Designing a helical minibinder against a DUF4276 family protein

A cysteine lies at the centre of the site examined here, on a helix of a DUF4276 family protein that also presents valine, tyrosine and leucine side chains. Around this largely hydrophobic patch runs a polar rim rich in acidic residues. The starting binder, a helical protein of 63 residues, was modelled with its first helix across the patch.

Target sequence: MNRLIIVCEGETEQEFCKDVLASYFREKNIYIEYPTIKHSNGGIVPWATLKRQLINHLHEGEVSVSMLIDYYRIRDSYLFPGWEEAKQIENVYDKMKCLFCRMKNDMPEELRDRFIPYIQLHEFEGLLFSDISVFKNNFTSDELQFSELEEAVKSADTPEEINNGPATAPSVRLMKAIAGYNKVVYGACLASEIGLASIRSKCKLFDEWITLCLL

Starting binder sequence: DRLSIMRELLRLKFQATRAGGDAEAKRAVFEALQDIMEDNNITEESDREMYALAMEVLAVLSR

Predicted complex (target, then binder):
């Protein structure tokens, strides 16, 4: 059985790996592990620190190593490879592919083929807009401001492209839409109800990432 | 911990929704809800937010 290690930004990403990805990959004869970023206080760390952890995992054996972190949480000061170059790219897909290419090429040559770079465009919660009927089915009108979700879906061509503005970020929209919303409680549970197939059908970068993790 | 319990309650809410009119499935969810509430001393006084989520599960089961 092949091993895949997905370095997660935090608990929400770990629960997503556990609830949504683990059984899918197991059916493909891939065992996944989902450690968090070391030395983090609930966020991302500078690239040098993250790279060190990624390399340590790549040395655990014949394993593939990937990551699941939000673009929104990355600061200029973290010095991610190609960050300043990517900021100049207007097309969001080309921007993200630039980052993935530069991160992959920053790995030692002998480890590079087993490293699968990934950053979630904007933030994880964007994926939850892949099928908003799930919210209507599982929440009453007292619990849910469904129009907030509808407006979010209409605001962008795809769930990944729902932007990170202070009033428009996917997380902000969910906080307005669901009474008592909490990312750690709701995130993976909702993702599991929406289902991997729905997310992959709507989220191009995410779908490509899963495809790469299968190879 | 508190967040793990709340995730489990939310999973029970969604399971209750999927159960629909299936009496055996609804009973299983109700029993799981009772167990989690007893095991963690979930009352309105002990944790209002957690209790509210447990009541949401009951509301679905009552449909």
């Amino acid at each position: 059985m092949n091993r895949l290690i997905i370095v997660c930004e935090g608990e929400t990403e770990q629960e997503f790996c556990k609830d949504v990805l683990a059984s899918y990959f197991r059916e493909k004869n891939i065992y996944i592990e989902y450690p968090t970023i070391k030395h983090s206080n609930g966020g991302i760390v500078p690239w040098a620190t993250l790279k060190r952890q990624l390399i340590n995992h790549l040395h655990e054996g014949e394993v593939s190593v990937s990551m699941l972190i939000d673009y929104y949480r990355i600061r200029d000061s973290y010095l991610f490879p190609g960050w300043e170059e990517a900021k100049q790219i207007e097309n969001v897909y080309d921007k993200m592919k630039c980052l993935f290419c530069r991160m992959k090429n920053d790995m030692p040559e002998e480890l590079r083929d087993r490293f699968i770079p990934y950053i979630q465009l904007h933030e994880f919660e964007g994926l939850l807009f892949s099928d908003i009927s799930v919210f209507k089915n599982n929440f009453t009108s007292d619990e849910l401001q469904f129009s907030e979700l509808e407006e979010a879906v209409k605001s962008a061509d795809t769930p990944e492209e729902i932007n990170n503005g202070p009033a428009t970020a996917p997380s902000v929209r969910l906080m307005k839409a669901i009474a008592g919303y909490n990312k750690v409680v709701y995130g993976a549970c909702l993702a599991s109800e929406i289902g991997l197939a729905s997310i992959r059908s709507k989220c191009k970068l995410f779908d490509e990432w899963i495809t790469l993790c299968l190879l | 911990d508190r967040l793990s319990i709340m995730r489990e309650l939310l999973r029970l809410k969604f399971q209750a929704t999927r159960a629909g009119g299936d009496a055996e499935a609804k009973r299983a969810v109700f029993e799981a809800l009772q167990d989690i509430m007893e095991d963690n001393n979930i009352t309105e006084e002990s944790d209002r937010e957690m209790y509210a989520l447990a009541m949401e599960v009951l509301a679905v089961l009552s449909r």

All structures and effects on binding described here, however plausible, were computed and not measured. In each round a script made one or more swaps in the baseline, the leading design at that point, and the variant was compared with it.

1. Glutamine in place of the binder's Lys13 had a strongly negative predicted effect. Lys13, on the first helix, had formed a salt bridge with the target's Glu143, and without it the model could not place the binder reliably. Glutamine can form hydrogen bonds but carries no charge, which suggested that this edge of the site needed a cation. The starting design remained the baseline.

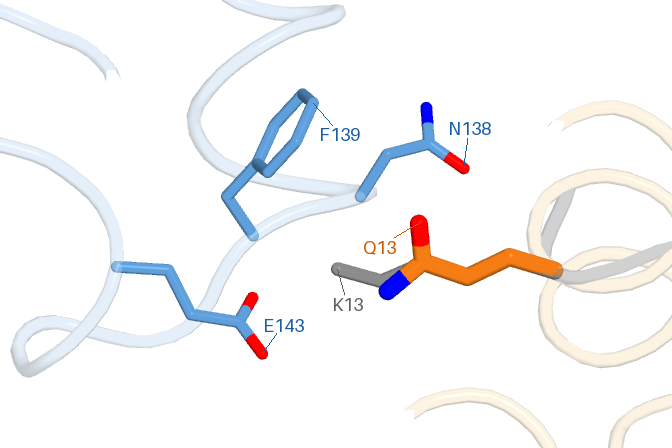
Glutamine in place of Lys13, overlaid on the baseline's pose near the target's Asn138, Phe139 and Glu143, with the old side chain gray, the new one orange and target residues blue. Each close-up shows one of several predicted models, with close polar atoms joined by dashes; some don't hold up in repeat predictions, and the text doesn't count them.

2. With lysine in place of Arg7, the binder was more likely to bind, by the model. The arginine, on the first helix, had paired with the target's Glu11 and Glu15 and hydrogen-bonded to the backbone of Val184. Lysine paired with Glu15 and Asp19 instead, still lying against Val185 and Cys189, although it came near the target's positive Lys18. Elsewhere, the binder's Arg11 lost its bridge to Glu15, while Leu3 gained contact with that residue and Thr17 settled against the target's Asn138 and Phe139. The slimmer cation may have fitted better between the acids. This variant became the baseline.

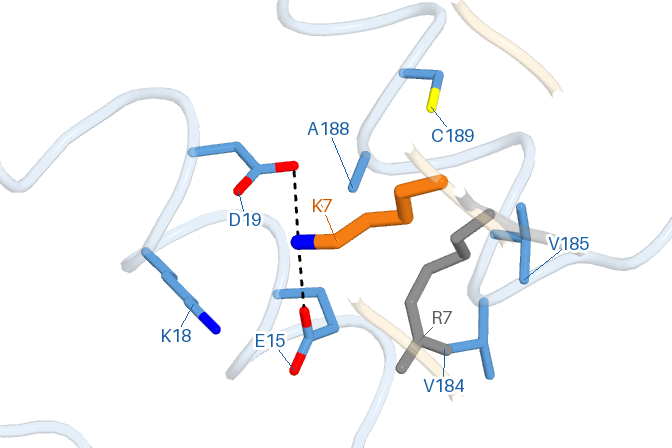
Lysine in place of Arg7, with the target's Glu15, Lys18, Asp19, Val185 and Cys189.

3. Valine in place of Leu10 was predicted to be harmless, though no improvement. In the middle of the binding helix, it touched the target's Val185, Tyr186 and Cys189 just as leucine had. The binder's Lys13 and Phe14 also reached Tyr186, and its Val60 met Thr140. The patch apparently accepted a smaller hydrophobic side chain, but the baseline kept leucine.

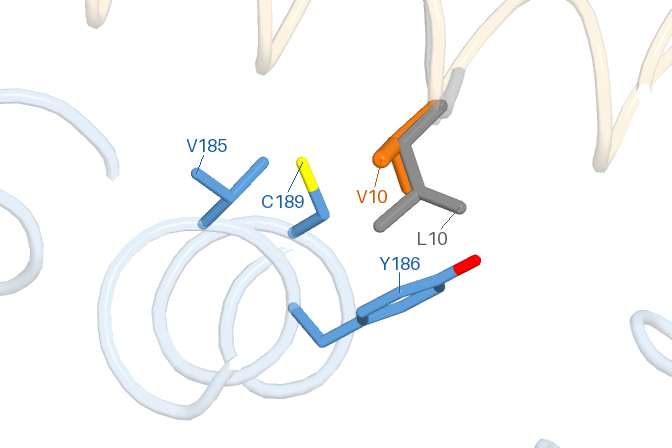
Valine in place of Leu10, beside the target's Val185, Tyr186 and Cys189.

4. Proline in place of Met6, valine in place of Leu10, lysine in place of Arg11 and glutamate in place of Arg18 were together expected to reduce affinity sharply. Pro6 and Val10 preserved the hydrophobic contacts, but Lys11 lacked the bridge to the target's Asp19. Position 18 lost its hydrogen bond to Asn138 and now faced Glu193 with a like charge. That repulsion and proline's tendency to break helices were plausible causes, though neither was isolated. New salt bridges from the binder's first two residues did not compensate, and the variant was dropped.

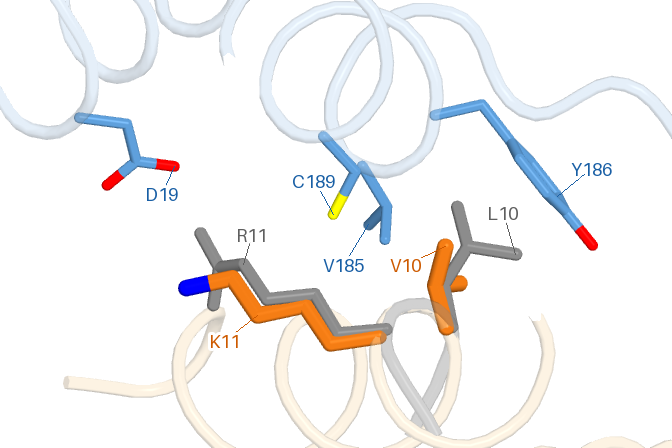
Valine in place of Leu10 and lysine in place of Arg11, with the target's Asp19, Val185, Tyr186 and Cys189.

5. This round put tyrosine in place of Lys7, isoleucine in place of Leu10, tryptophan in place of Lys13 and isoleucine in place of Phe14, leaving the binder far less likely to bind, by the model. No dependable arrangement of the complex emerged. The swaps removed the cations facing the target's Glu15, Asp19 and Glu143, along with the ring that had spanned Asn138, Phe139, Cys189, Leu190 and Glu193. Losing the charge at position 13 might alone have sufficed, given round 1. The baseline stood.

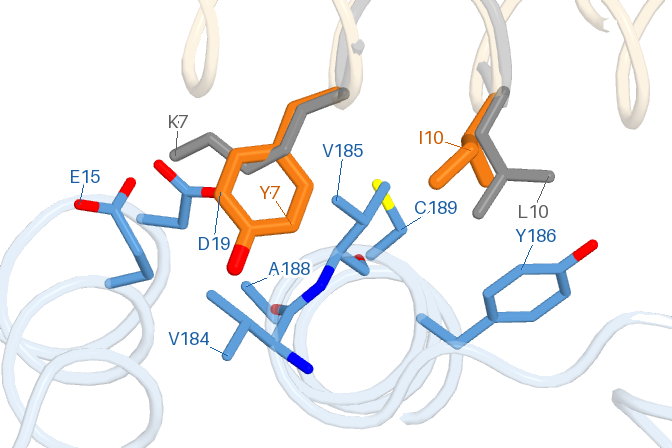
Tyrosine in place of Lys7 and isoleucine in place of Leu10, overlaid on the baseline's pose near the target's Glu15, Asp19, Val185, Tyr186 and Cys189.

6. Arginine in place of Lys13 was predicted to be harmful, though less so than glutamine had been. It retained the salt bridge to the target's Glu143 and added a hydrogen bond to Tyr186, so the contacts did not explain the decline. Its broader head may have fitted less comfortably, and lysine was retained.

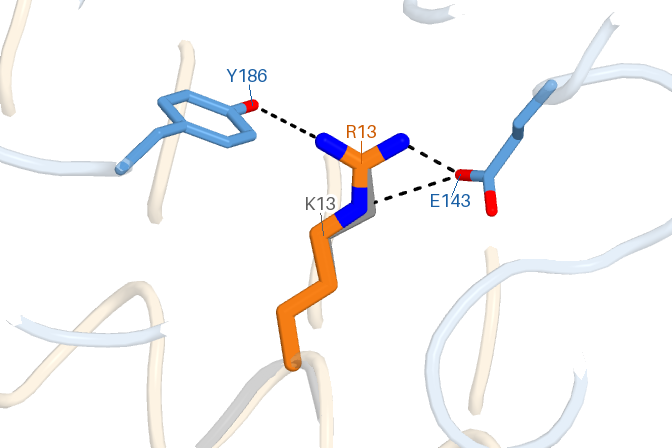
Arginine in place of Lys13, with the target's Glu143 and Tyr186.

7. Lysine in place of Arg11, valine in place of Thr17, tyrosine in place of Phe30 and arginine in place of Asp35 had an essentially neutral predicted effect. Lys11 again stayed against the target's Cys189 without bridging to Asp19, suggesting that this bridge was dispensable. Valine, similar in shape to threonine, occupied the same spot beside Asn138 and Phe139. Positions 30 and 35, on the second helix, lay outside the interface. None of the swaps was kept.

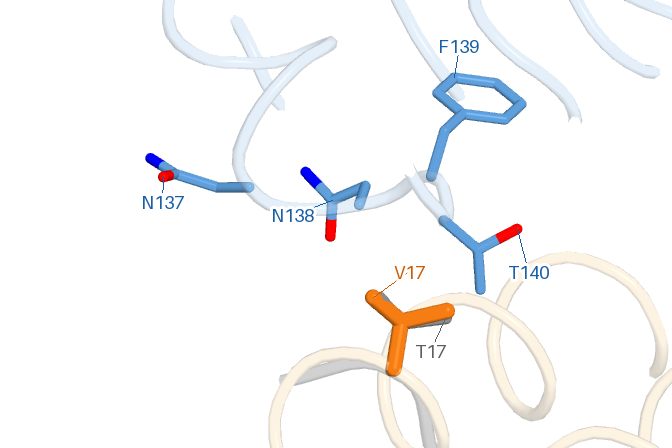
Valine in place of Thr17, next to the target's Asn137, Asn138, Phe139 and Thr140.

8. Tyrosine in place of Leu3, alanine in place of Ser4, valine in place of Thr17 and serine in place of Thr43 left the expected affinity about where it was. At the start of the first helix, Tyr3 kept leucine's contacts with the target's Glu15 and Val184, reached Val185 and hydrogen-bonded to Glu11. Ala4, however, could not make serine's hydrogen bond to the target's Lys18, so gain and loss may have cancelled. Val17 sat as before, and loop position 43 did not engage the target. The baseline was unchanged.

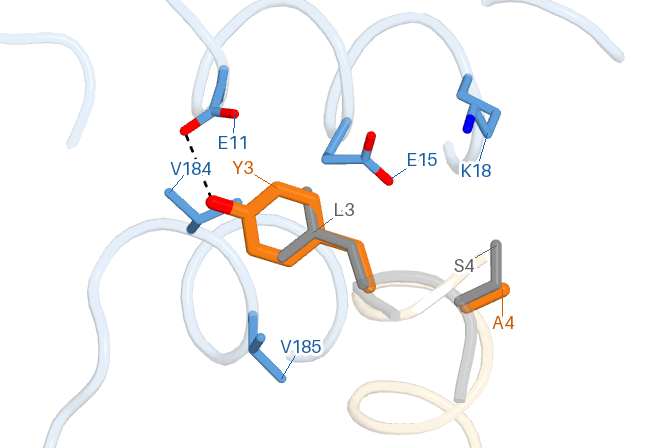
Tyrosine in place of Leu3 and alanine in place of Ser4, with the target's Glu11, Glu15, Lys18, Val184 and Val185.

9. Tyrosine in place of Leu3 and alanine in place of Ser4, now with methionine in place of Gln34 and threonine in place of Asp47, made the binder about as likely to bind as the baseline, by the model. The same hydrogen bonds were traded, one gained with the target's Glu11 and one lost with its Lys18, which this time paired with the binder's Asp1. Positions 34 and 47, in the second helix and a loop, stayed clear of the target. These swaps were also set aside.

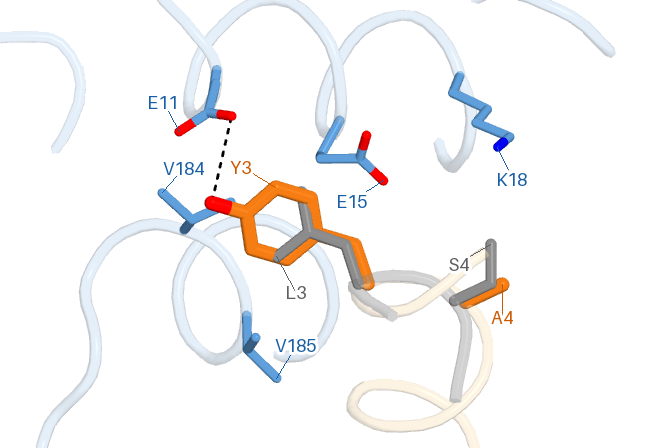
Tyrosine in place of Leu3 and alanine in place of Ser4, near the target's Glu11, Glu15, Lys18, Val184 and Val185.

10. Lysine in place of Arg2, tyrosine in place of Leu3, valine in place of Thr17 and glutamate in place of Met50 were together expected to enhance affinity. Whereas Arg2 had lacked a lasting partner, Lys2 formed a salt bridge with the target's Glu11. Tyr3 hydrogen-bonded to the same acid, and the binder's Asp1 paired with the target's Lys18. Val17 kept threonine's contacts, and Glu50, on the third helix, made none. A better-anchored N-terminus was a reasonable explanation, but no single swap could be credited. All four entered the baseline.

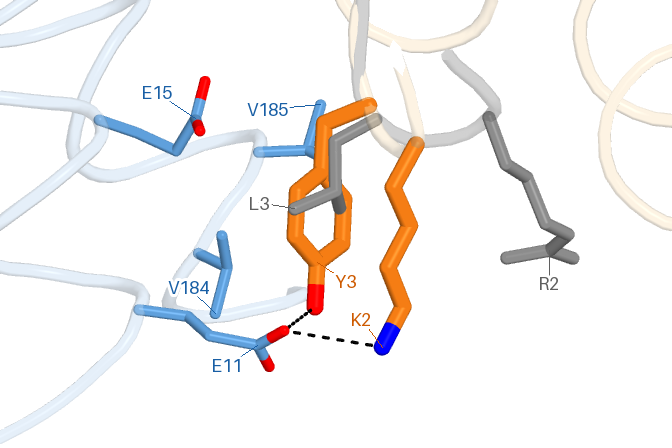
Tyrosine in place of Leu3 and lysine in place of Arg2, with the target's Glu11, Glu15, Val184 and Val185.

11. With phenylalanine in place of Arg11, isoleucine in place of Phe14, glutamate in place of Arg18 and aspartate in place of Glu56, the predicted effect was severely negative. The binder's placement became uncertain. The swaps removed the cations serving the target's Asp19 and Glu193, and isoleucine probably could not cover the surface from Phe139 to Leu190 as the ring had. Position 56, which had lain near the target's Glu143, remained acidic. The causes could not be separated, and the variant was discarded.

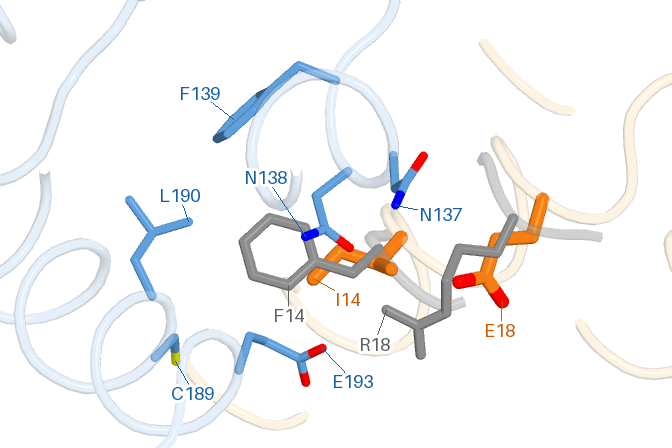
Isoleucine in place of Phe14 and glutamate in place of Arg18, with the target's Asn138, Phe139, Cys189, Leu190 and Glu193.

12. Arginine in place of Lys2, phenylalanine in place of Arg11, asparagine in place of Phe14 and threonine in place of Val17 were predicted to be very harmful. The model again found no convincing way to seat the binder. Arg2 and Thr17 merely restored starting residues, so suspicion fell on the other two swaps. Phe11 offered the target's Asp19 no charge, and small, polar Asn14 seemed a poor match for Phe139, Cys189 and Leu190. Nothing was carried forward.

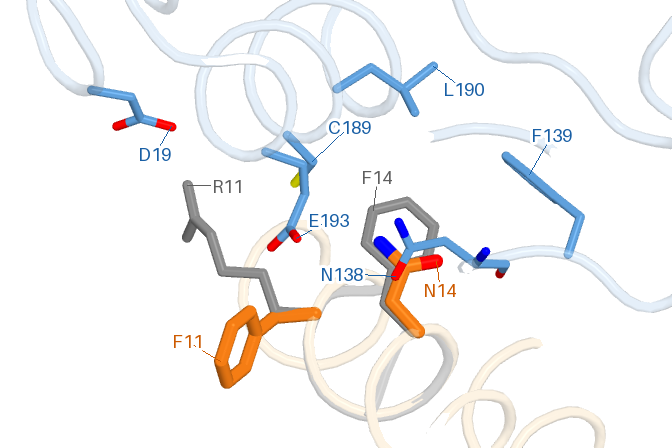
Asparagine in place of Phe14 and phenylalanine in place of Arg11, overlaid on the baseline's pose near the target's Asp19, Phe139, Cys189 and Leu190.

13. Asparagine in place of Lys7 made the binder much less likely to bind, by the model. This swap alone left the complex without a reliable geometry. Short and neutral, asparagine could presumably replace neither lysine's salt bridges to the target's Glu15 and Asp19 nor the contact of its carbon chain with Val185 and Cys189. Lys7 stayed.

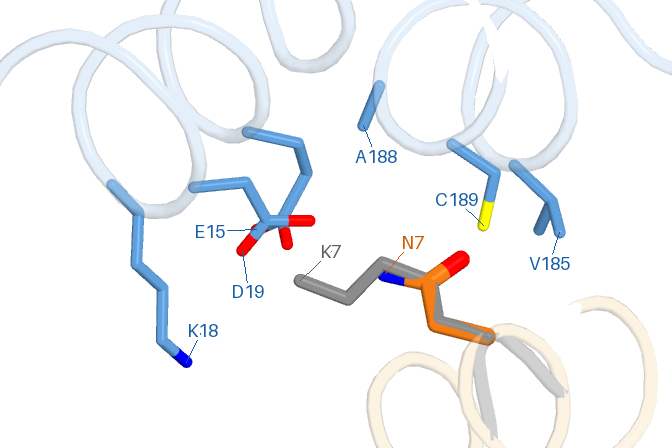
Asparagine in place of Lys7, overlaid on the baseline's pose near the target's Glu15, Lys18, Asp19, Val185 and Cys189.

14. For glutamine in place of Arg63, the predicted effect was negligible. This last residue of the binder had no stable partner as arginine and only grazed the target's Thr140 as glutamine, so its charge seemed unimportant. The swap was not adopted.

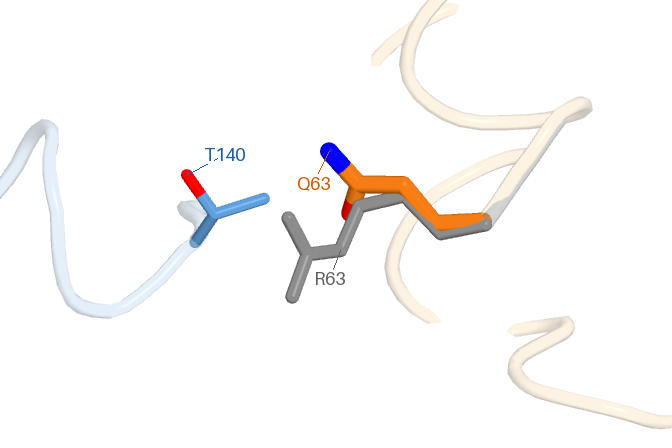
Glutamine in place of Arg63, near the target's Thr140.

15. Isoleucine in place of Tyr3, tyrosine in place of Met6, alanine in place of Lys7 and valine in place of Leu10 were expected to reduce affinity greatly. Ala7 lost the bridges to the target's Glu15 and Asp19 and only brushed Val185 and Cys189. Ile3 could not hydrogen-bond to Glu11, and the binder's Asp1 and Lys2 lost their salt bridges too. Tyr6 added contact with the target's Asn182, Ser4 bonded to its Lys18, and Val10 held the patch, but these did not offset the losses. The result was consistent with a need for a long cation at position 7, and the baseline held.

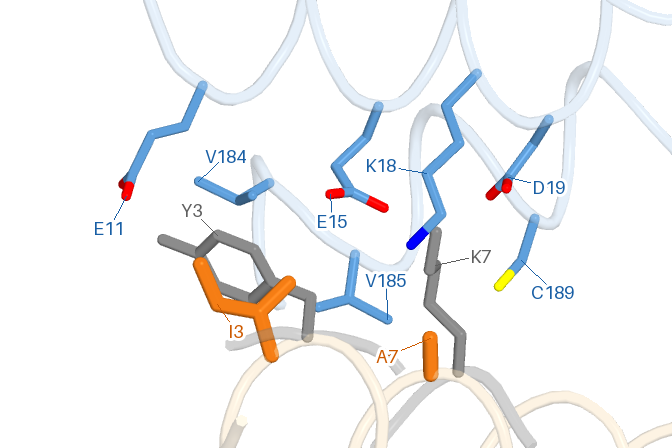
Alanine in place of Lys7 and isoleucine in place of Tyr3, with the target's Glu11, Glu15, Asp19, Val184, Val185 and Cys189.

16. Alanine in place of Leu33 was predicted to be harmless but brought no gain. Neither side chain at this second-helix position engaged the target, and the binder's fold apparently tolerated the smaller one. Leucine remained.

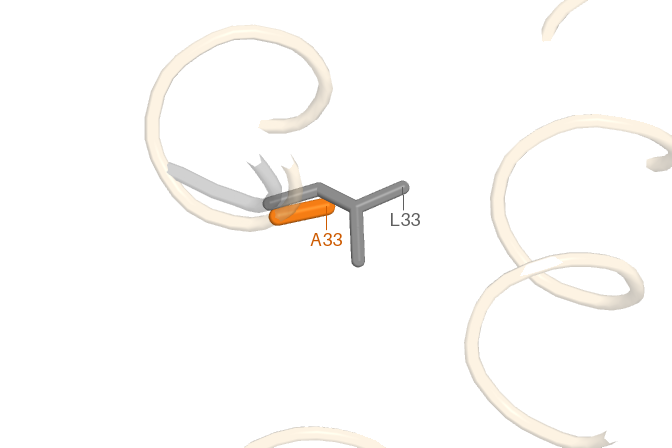
Alanine in place of Leu33, with no target residue close enough to be drawn.

17. Glutamate in place of Asp1, methionine in place of Leu10, arginine in place of Phe14 and methionine in place of Arg18 had a large negative predicted effect. The binder adopted a different pose, in which none of these positions maintained contact with the target. Their salt bridges to the target's Lys18 and Glu193 disappeared, as did their cover of the hydrophobic patch. A charged side chain at position 14 may have been hard to bury, though it was not tested alone. The variant was not kept.

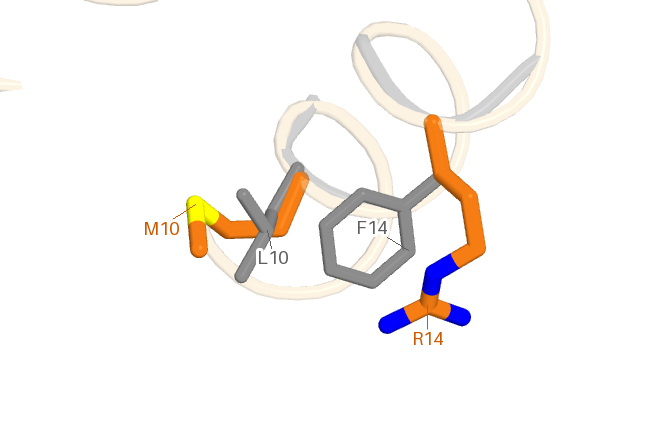
Arginine in place of Phe14 and methionine in place of Leu10, with the old binder overlaid on the new pose and no target residue close enough to be drawn.

18. Alanine in place of Ser62 made no appreciable difference to the expected affinity. This position at the end of the third helix stayed off the target in both designs, so the lost hydroxyl had served no evident role at the interface. The baseline kept serine.

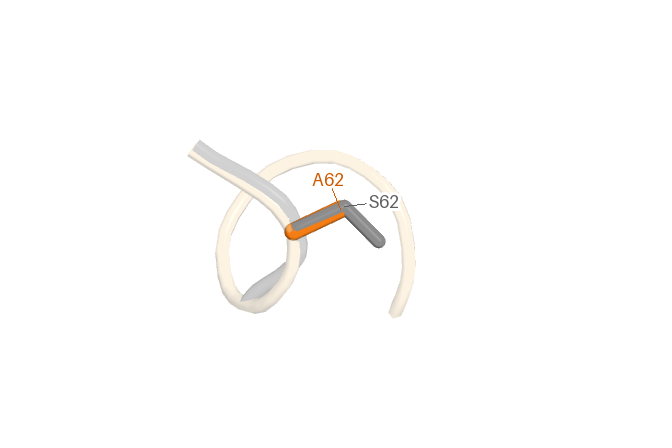
Alanine in place of Ser62, with no target residue close enough to be drawn.

The best design overall was that of round 10, which differed from the start by Lys2, Tyr3, Lys7, Val17 and Glu50. Its interface was modelled with confidence, and it was more likely to bind than the starting design, by the model.

Final binder sequence: DKYSIMKELLRLKFQAVRAGGDAEAKRAVFEALQDIMEDNNITEESDREEYALAMEVLAVLSR

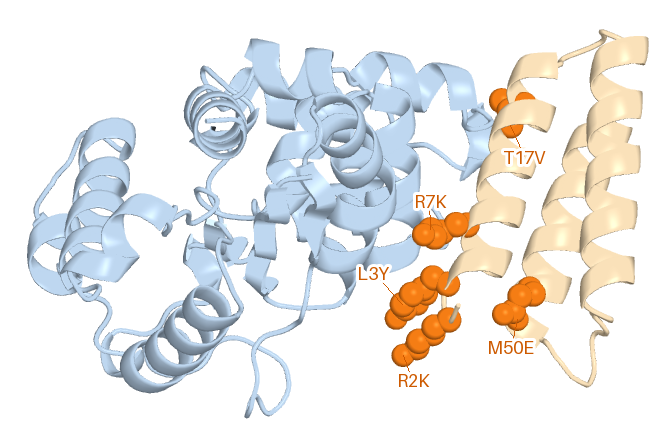
The final complex, with the target pale blue, the binder pale orange and the side chains that differ from the start shown as orange spheres.

For this target, the predictions favored a single helix laying hydrophobic side chains over the central patch and cations along the acidic rim. The clearest preferences were for lysine at binder position 7, facing the target's Glu15 and Asp19, and at position 13, facing Glu143. Arginine did less well at both, and a neutral amide at either was predicted to be very harmful. Position 10 accepted leucine or valine against Val185, Tyr186 and Cys189, with the binder's Met6 also covering Val185. Phenylalanine at position 14 and arginine at position 18, opposite the target's Glu193, appeared worth preserving, since every variant replacing either fared much worse, although always in company with other swaps.

At the margins, the predictions favored a combination that included Lys2 and Tyr3 facing the target's Glu11, and they tolerated arginine or lysine at position 11 and threonine or valine at position 17. Swaps away from the interface showed no benefit of their own. The changes to avoid, on this computed evidence, were removing the charge at position 7 or 13 and, less certainly, losing the ring at position 14, setting an acid opposite Glu193 or introducing proline into the binding helix.